Designing an antibody against a Corynebacterium RelE/ParE toxin

The target is a type II toxin-antitoxin system RelE/ParE family toxin from Corynebacterium, or possibly one domain of it.

Target sequence: MAGGFMYRNQIRWYAPGGESDPVSKREFKALSKEGQGALGAKLKRLAKAEIGLQDLRHIRGEIYEVRVQVGGNHYRAMLIQDSPVHYIILSCFFKNQRKTPKTELQKAEQRLKNWRNRN

Starting antibody Fv, with its heavy and light chains each numbered sequentially: VH: QVQLVQSGAEVKKPGASVKVSCKASGYGSTDYAIHWVRQAPGQGLEWMGYIHIALGKTKYNEKFRGKATMTSDTSASTAYMELSSLRSDDTAVYYCARFGSGVSYFLYWGQGTTVTVSS VL: DIVMTQSPSTLSASVGDRVTITCKASQDIYNFLAWYQQKPGKAPKLLISDADNLESGVPSRFSGSGSGTEFTLTISSLQPDDFATYFCQQYYDTPYTFGQGTKLEIK

Co-folded model of the target and the binder:
């Protein structure tokens, strides 16, 4: 690879260990088809370096959030950039009245701590 | 470096059993599931299921439930797959394989174990 | 089970040719698709993940495209080392399933 760069940033999904079914991927798959489509498309643009962290909402510390909206419905993914070539998707959720910003941030922060302890 | 090293080739008669091993090396390897993939002569690849080495948690492709039994030995960092009541159509190469961190595709493969079932 | 259908089953081509292999999924799998290369007597080797992400160490003449239900693997300028069988694999849901394979023969 010329210049030490990879071709594209890669998307990785959070699991508490080396499990075969990462929990954040399960959360992504639990979103509506419309949510998966829209959120997935934006995650793909991130992976292709068509957008970067500067185009995302900074939440706290290293955590950023991808946001999309389809038909009044809001979908989000919390993530970090773990290396120059990897993004780690910590969680995915449909934004509703029962999913508070504090609760989802706390979950993402717990997962980040777990990820770093294991990686 | 992650390495998967399988036990050697086996020749068995119909009705016998065989137990194939897959030793996983590298940091944190017992925290990952070892998947088993079958390839009959001249055929494609079939996912058989997995076992998480440390947890002993299994998931089977229903096609192979009852034929294959997966076990593990955490202290040896080794996964096992036992095939029972062998028939000639169980003749195949059996691979173990593992995901990369945070992904659900096979980055690491064992060298394969040929099992031949003949009268 | 998600059925993965590859075409063609066998492909003959010359060094320098551009070749394309197609993989169709029986349902929408988003971009959860990998391509593997397998040479005789050896385990499969990962080439492409997430439909179009070239894995480290894989030559840049390999590329992937597609999403949803249709995917392609392209080799832009075929080299002698590319003689092999190629498999797609979905990892959207278990059981994980592979295409039946495409044998690439170099003339």
């Amino acid at each position: 690879m010329a210049g030490g760069f990879m071709y594209r940033n890669q998307i990785r999904w959070y699991a508490p260990g080396g499990e075969s079914d990462p929990v954040s991927k399960r959360e992504f798959k639990a979103l509506s088809k419309e949510g998966q489509g829209a959120l997935g498309a934006k995650l793909k643009r991130l992976a292709k370096a068509e957008i970067g962290l500067q185009d995302l909402r900074h939440i706290r510390g290293e955590i950023y959030e991808v946001r999309v909206q389809v038909g009044g419905n809001h979908y989000r993914a919390m993530l970090i950039q773990d290396s120059p070539v990897h993004y780690i998707i910590l969680s995915c959720f449909f934004k509703n009245q029962r999913k508070t910003p504090k609760t989802e941030l706390q979950k993402a922060e717990q997962r980040l701590k777990n990820w770093r302890n294991r990686n | 470096q992650v390495q998967l090293v399988q036990s050697g080739a086996e020749v068995k008669k119909p009705g016998a059993s065989v137990k194939v091993s897959c030793k996983a090396s590298g940091y944190g390897s017992t925290d990952y599931a070892i998947h088993w993939v079958r390839q009959a002569p001249g055929q494609g690849l079939e996912w058989m299921g997995y076992i998480h080495i440390a947890l002993g948690k299994t998931k089977y492709n229903e096609k192979f439930r009852g034929k294959a039994t997966m076990t593990s030995d955490t202290s040896a960092s080794t996964a096992y797959m036992e095939l029972s009541s062998l028939r000639s159509d169980d003749t195949a190469v059996y691979y173990c394989a593992r995901f990369g961190s945070g992904v659900s595709y096979f980055l690491y493969w064992g060298q394969g174990t040929t099992v031949t079932v003949s009268s | 089970d998600i059925v993965m259908t590859q075409s063609p089953s066998t492909l003959s081509a010359s060094v320098g040719d551009r070749v394309t292999i197609t993989c169709k999924a029986s349902q929408d799998i988003y971009n959860f698709l990998a391509w593997y290369q397998q040479k005789p007597g050896k385990a499969p080797k990962l080439l492409i993940s997430d439909a179009d992400n070239l894995e480290s160490g894989v030559p840049s003449r390999f590329s992937g495209s597609g999403s949803g239900t249709e995917f392609t693997l392209t080799i832009s300028s075929l080299q002698p080392d590319d003689f092999a069988t190629y498999f797609c694999q979905q990892y959207y849901d278990t059981p994980y399933t592979f295409g039946q394979g495409t044998k690439l023969e170099i003339k």

Every structure and binding outcome here comes from computation, and none has been measured in an experiment.

Is the heavy D31N candidate a stronger binder than the starting sequence?

Prediction: No, far weaker. In CDR-H1, heavy D31 forms a salt bridge with target R118 and a backbone-to-backbone hydrogen bond with target G18. Asparagine keeps roughly the same shape but drops the negative charge, which may be what matters. The candidate has no reliable modelled pose, and the parent sequence, the best design so far, stays unchanged.

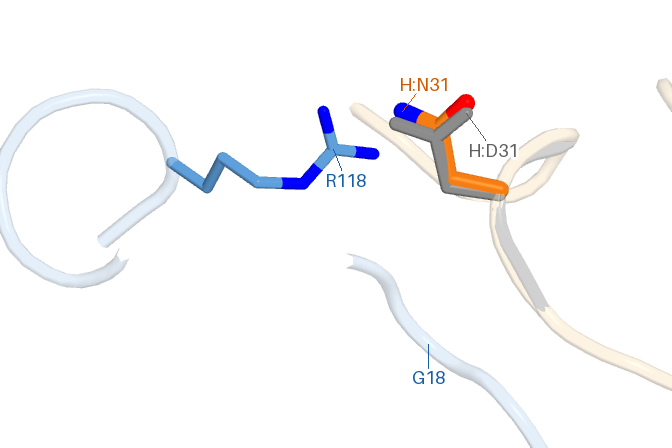
Heavy D31N is overlaid on the parent pose near target G18 and R118, with the old side chain gray, the new one orange and target residues blue. Here and below, any dashes link polar atoms that lie close in one sampled model; only those that persist from model to model count as bonds in the text.

Does heavy A33L weaken binding?

Prediction: Yes, severely. Heavy A33, also in CDR-H1, only grazes G18 and S20 in a target loop. A light contact does not always mean spare room, and leucine may be too bulky here, though its placement is too uncertain to confirm a clash.

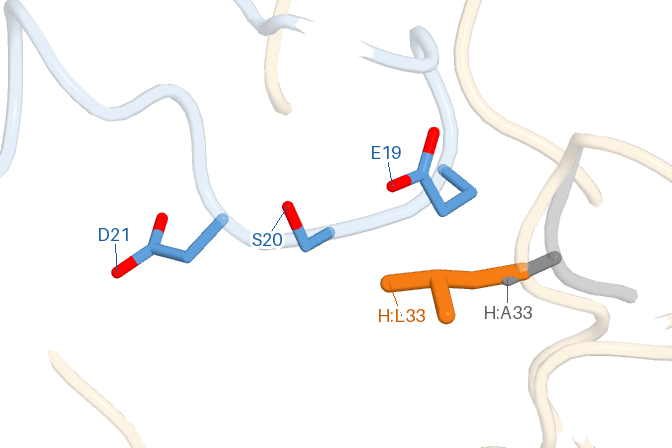
Heavy A33L is shown with target E19, S20 and D21.

Would the antibody bind better or worse after light Y91R?

Prediction: Much worse. Light Y91 in CDR-L3 hydrogen-bonds to target K25 through its backbone. Arginine could in principle do the same, so that bond does not explain the result. With no dependable structure for the candidate, one guess is that a positive charge near the lysine is a poor substitute for an aromatic ring.

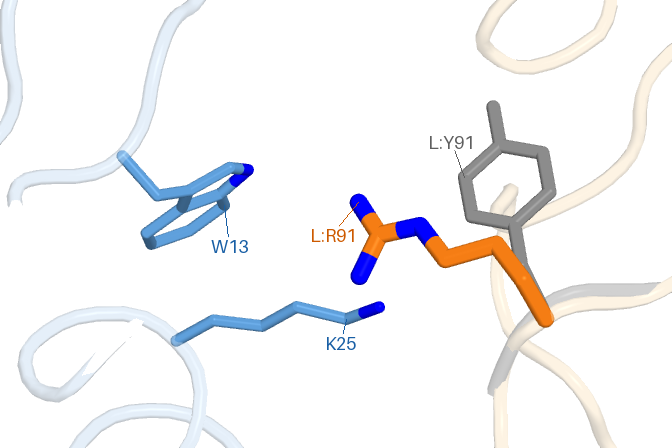
Light Y91R is overlaid on the parent pose beside target W13 and K25.

Does heavy S101T make a stronger binder than the parent sequence?

Prediction: No, a weaker one. Heavy S101 in CDR-H3 hydrogen-bonds to target R12 through its backbone and to target N119 through its side chain. Threonine retains the hydroxyl and adds a methyl group, which might turn that hydroxyl to a less useful angle. Its contacts cannot be assigned with confidence.

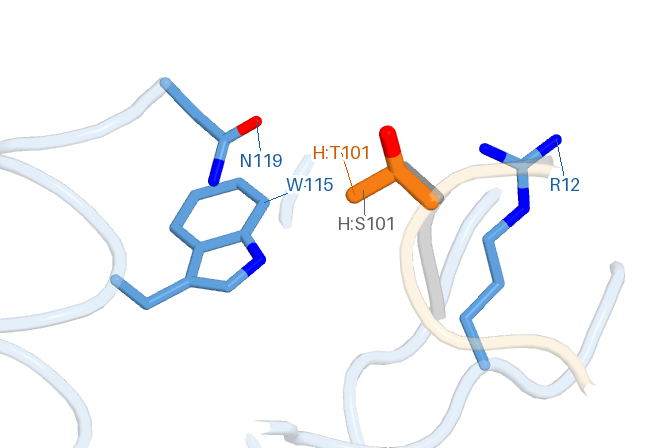
Heavy S101T is shown with target R12, W115 and N119.

Does swapping in heavy H35L weaken binding?

Prediction: Yes, by a wide margin. Heavy H35 in CDR-H1 hydrogen-bonds to target S20, a loop residue that heavy Y50 and F99 also rest against. Leucine's side chain cannot make that bond. The candidate yields no trustworthy pose, plausibly because the serine is left without its polar partner.

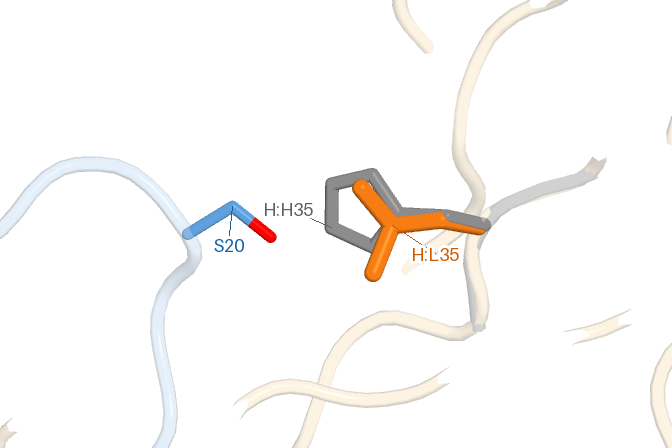
Heavy H35L is overlaid on the parent pose next to target S20.

Would binding be better or worse with light D93E?

Prediction: Far worse, apparently. Light D93 in CDR-L3 forms a salt bridge with K29 on a target helix. Glutamate carries the same charge on a side chain one carbon longer, yet the complex can no longer be modelled reliably. This suggests that reach and geometry matter here as well as charge.

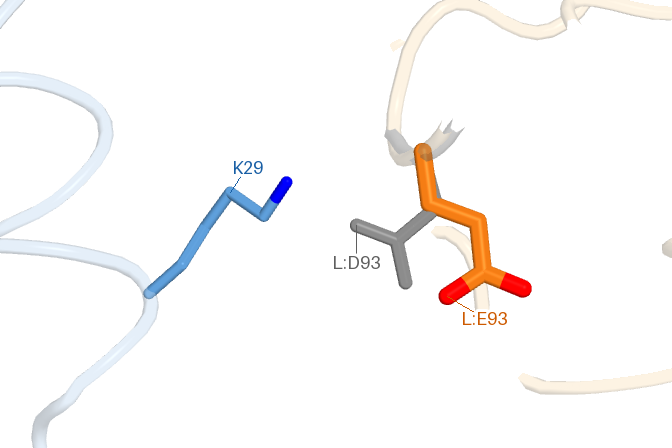
Light D93E is overlaid on the parent pose next to target K29.

Is the heavy G102W candidate a stronger binder than the parent sequence?

Prediction: No, much weaker. Heavy G102 in CDR-H3 pairs its backbone with that of W13 in a target strand. Having no side chain, glycine lets backbones approach closely and adopts angles that other residues resist. Tryptophan probably obstructs this pairing, although the resulting arrangement is uncertain.

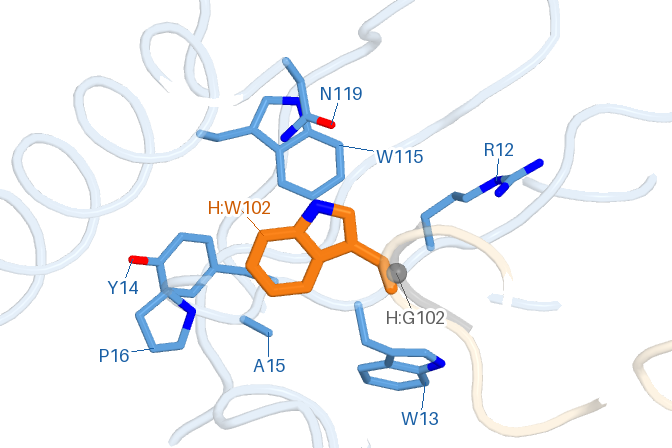
Heavy G102W is overlaid on the parent pose among target residues including R12, W13, Y14 and W115.

Does light D52Q weaken binding?

Prediction: Yes, greatly. Light D52 in CDR-L2 forms salt bridges with target K44 and K48, while its backbone hydrogen-bonds to target R8. Glutamine is longer and neutral, and no convincing pose emerges with it. The likely cost is the loss of a negative charge facing these helical lysines.

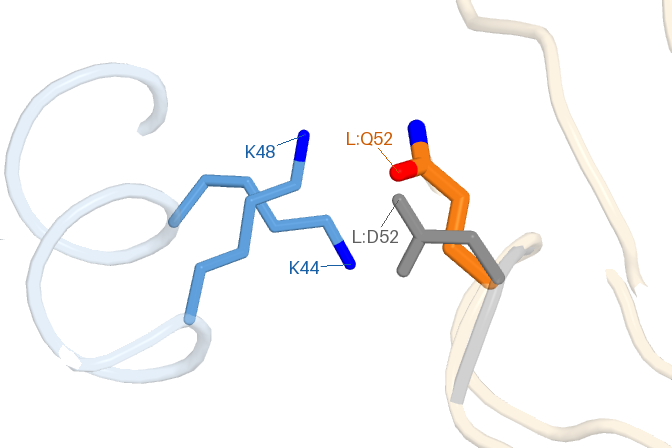
Light D52Q is overlaid on the parent pose beside target K44 and K48.

Would the antibody bind better or worse after light Y92L?

Prediction: Much worse. Light Y92 in CDR-L3 lies against target K29, bonds to it through the backbone, and offers a side-chain hydrogen bond to target Q36. Leucine has neither the flat ring nor the hydroxyl. Either loss could matter, and the candidate's structure is too doubtful to separate them.

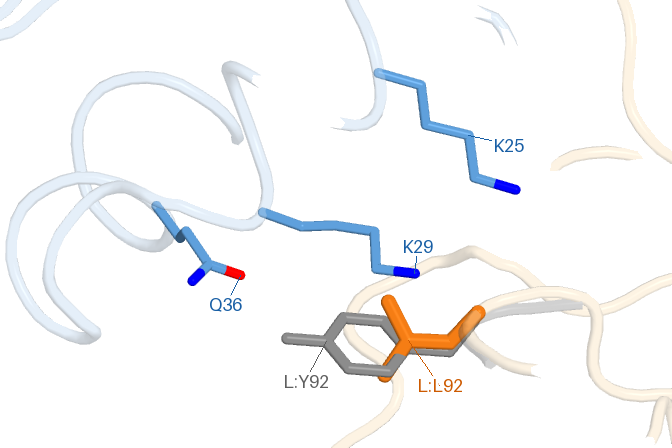
Light Y92L is overlaid on the parent pose with target K25, K29 and Q36.

Is the heavy S104T candidate a stronger binder than the parent sequence?

Prediction: Yes, stronger. Heavy S104 in CDR-H3 hydrogen-bonds to target K25. Threonine preserves that bond and also nestles against target P22. Its extra methyl group suits proline's nonpolar ring, so the gain probably comes from adding packing while keeping the polar contact. Heavy S104T becomes part of the parent sequence.

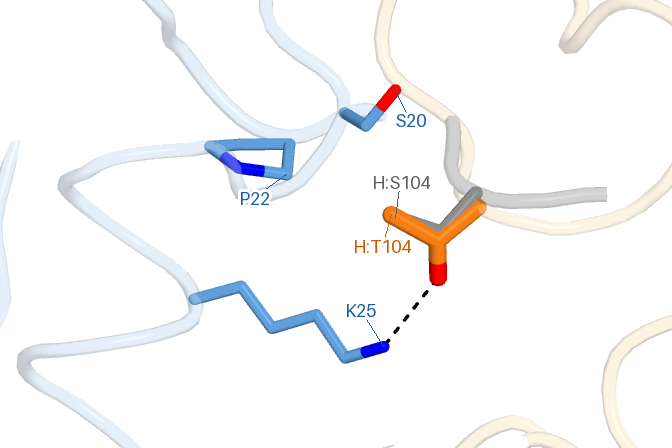
Heavy S104T is shown with target S20, P22 and K25.

Does light N31H weaken binding?

Prediction: No, it strengthens it. Light N31 in CDR-L1 rests against target K44, whereas histidine only brushes target G40 and K44. These contacts do not explain the improvement, though an indirect effect on the antibody loop is possible. Light N31H is carried forward alongside heavy S104T in the new parent sequence.

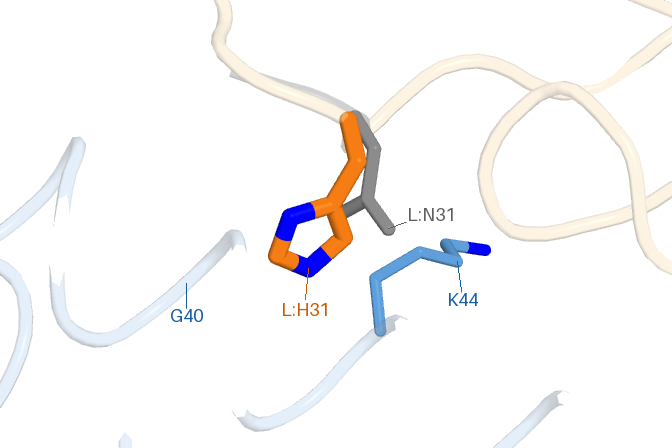
Light N31H is shown with target G40 and K44.

Would binding be better or worse with light D50Q?

Prediction: Far worse. Light D50 in CDR-L2 uses its backbone to hydrogen-bond to target K44. Glutamine has the same backbone atoms, but the candidate cannot be placed reliably on the target. Aspartate may help by holding the loop's shape or by supplying negative charge near the lysine, even without a direct salt bridge.

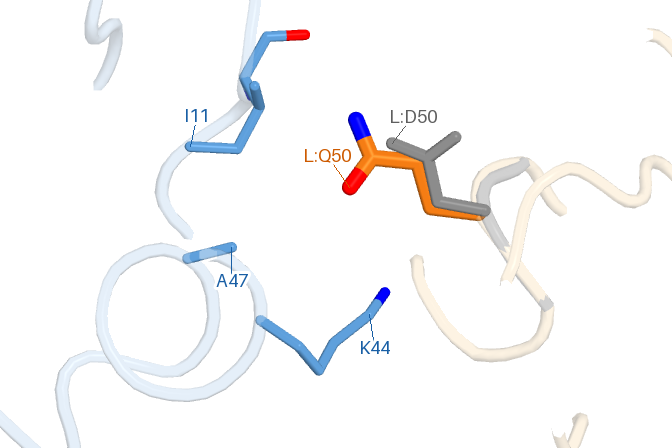
Light D50Q is overlaid on the parent pose near target I11, K44 and A47.

Does heavy S101V make a stronger binder than the parent sequence?

Prediction: No, about equivalent. In the current parent sequence, heavy S101 retains its backbone hydrogen bond to target R12 but no longer bonds to target N119. Valine keeps the backbone bond and adds nonpolar contact with target W115, with no clear net benefit, so serine stays. Since valine resembles threonine in shape, bulk alone is unlikely to explain the earlier S101T result, although that swap had a different parent.

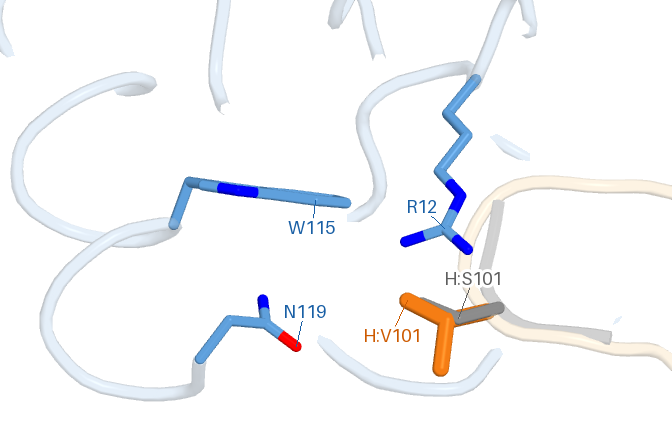
Heavy S101V is shown with target R12, W115 and N119.

Does heavy H35R weaken binding?

Prediction: Yes, sharply. The hydrogen bond from heavy H35 to target S20 is again at stake. Arginine can donate hydrogen bonds, but it is long and positively charged, and it gives no credible pose. Taken with the leucine result, this suggests a need for histidine's particular combination of compact shape and polarity.

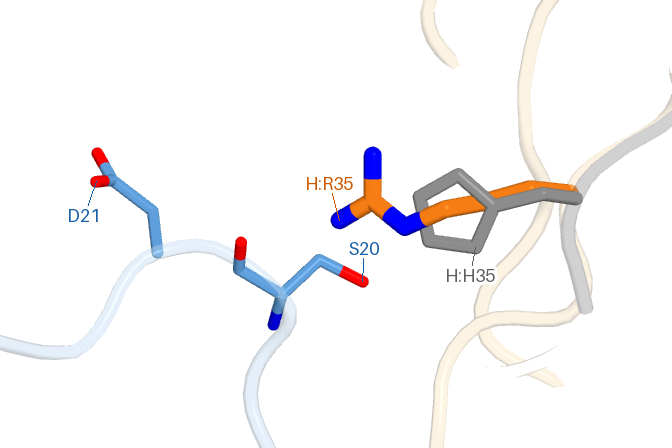
Heavy H35R is overlaid on the parent pose beside target S20 and D21.

Would the antibody bind better or worse after light F32M?

Prediction: Worse, apparently. Light F32 in CDR-L1 sits against target W13, K25 and F28. Methionine still meets K25 and F28 but loses W13. Elsewhere, light D50 gains a salt bridge with target K44 and light D93 gains packing against target K29, while heavy D31 loses its backbone bond to target G18. The gains seem not to compensate, perhaps because a flexible chain fits this aromatic patch less well than a ring.

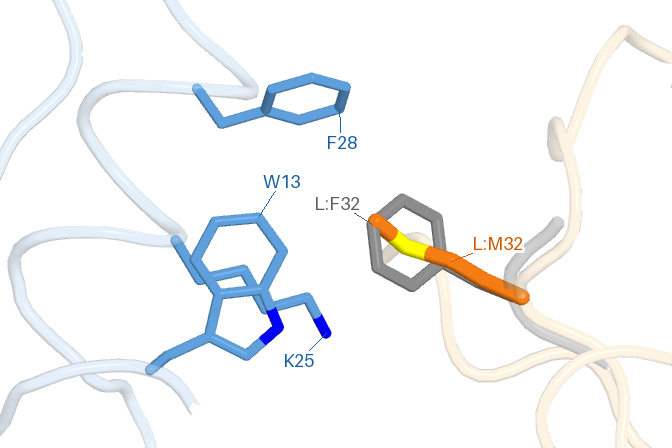
Light F32M is shown with target W13, K25 and F28.

Is the heavy G102D candidate a stronger binder than the parent sequence?

Prediction: No, far weaker. Heavy G102 still pairs backbone to backbone with target W13, and replacing it again leaves the complex poorly defined. Aspartate and tryptophan differ widely in size and chemistry, so their shared outcome suggests that this position may tolerate little besides glycine.

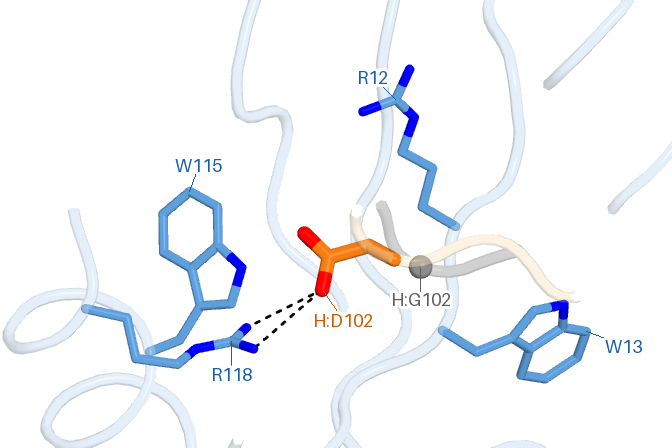
Heavy G102D is shown with target R12, W13, W115 and R118.

Does light D52L weaken binding?

Prediction: Yes, it does. The salt bridges from light D52 to target K44 and K48 give way to leucine packing against the same lysines. Light N53 gains a hydrogen bond to the backbone of target N9, and the backbone of light G66 gains one to target K44, while light D50 loses its own to K44. As with glutamine, removing the charge is the likely cost, and the new contacts appear to offset it only partly.

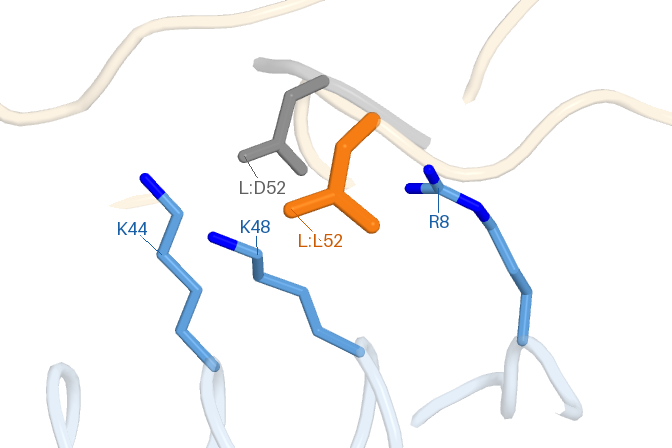
Light D52L is shown with target R8, K44 and K48.

The best design overall carries heavy S104T and light N31H. It is predicted to bind far better than the starting antibody, and its interface is modelled with confidence.

Final sequence: VH: QVQLVQSGAEVKKPGASVKVSCKASGYGSTDYAIHWVRQAPGQGLEWMGYIHIALGKTKYNEKFRGKATMTSDTSASTAYMELSSLRSDDTAVYYCARFGSGVTYFLYWGQGTTVTVSS VL: DIVMTQSPSTLSASVGDRVTITCKASQDIYHFLAWYQQKPGKAPKLLISDADNLESGVPSRFSGSGSGTEFTLTISSLQPDDFATYFCQQYYDTPYTFGQGTKLEIK

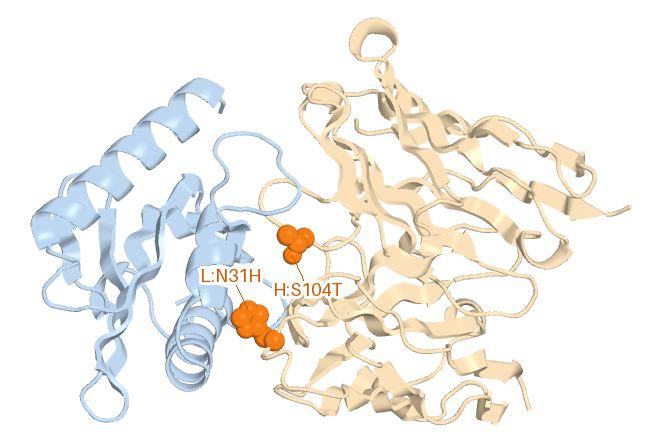
The whole final complex is shown with the target pale blue, the antibody pale orange, and the side chains changed by heavy S104T and light N31H as orange spheres.

Along the target's strand and adjoining loop, the predictions favor a close fit with compact heavy-chain residues. Glycine at heavy 102 pairs with target W13, and heavy 101 bonds to target R12 through its backbone, with serine and valine faring similarly. Near target G18 and S20, the preferences are aspartate at heavy 31, a small alanine at heavy 33 and a hydrogen-bonding histidine at heavy 35. Threonine at heavy 104 combines a bond to target K25 with packing against target P22.

Against the target's lysine-rich helices, the predictions favor short acidic side chains and aromatic rings. Light D52 pairs with target K44 and K48, with light D50 nearby, and light D93 pairs with target K29. Light F32 covers target W13, K25 and F28, while light Y91 bonds to target K25 and light Y92 engages target K29 and Q36. Histidine is preferred to asparagine at light 31, for reasons the contacts leave open.

The predictions argue against neutralizing or lengthening these aspartates, replacing these aromatic rings or heavy H35, putting threonine at heavy 101, and adding bulk at heavy 33 or 102. They favor modest changes that leave the backbone pairing and the salt bridges to the target's lysines intact.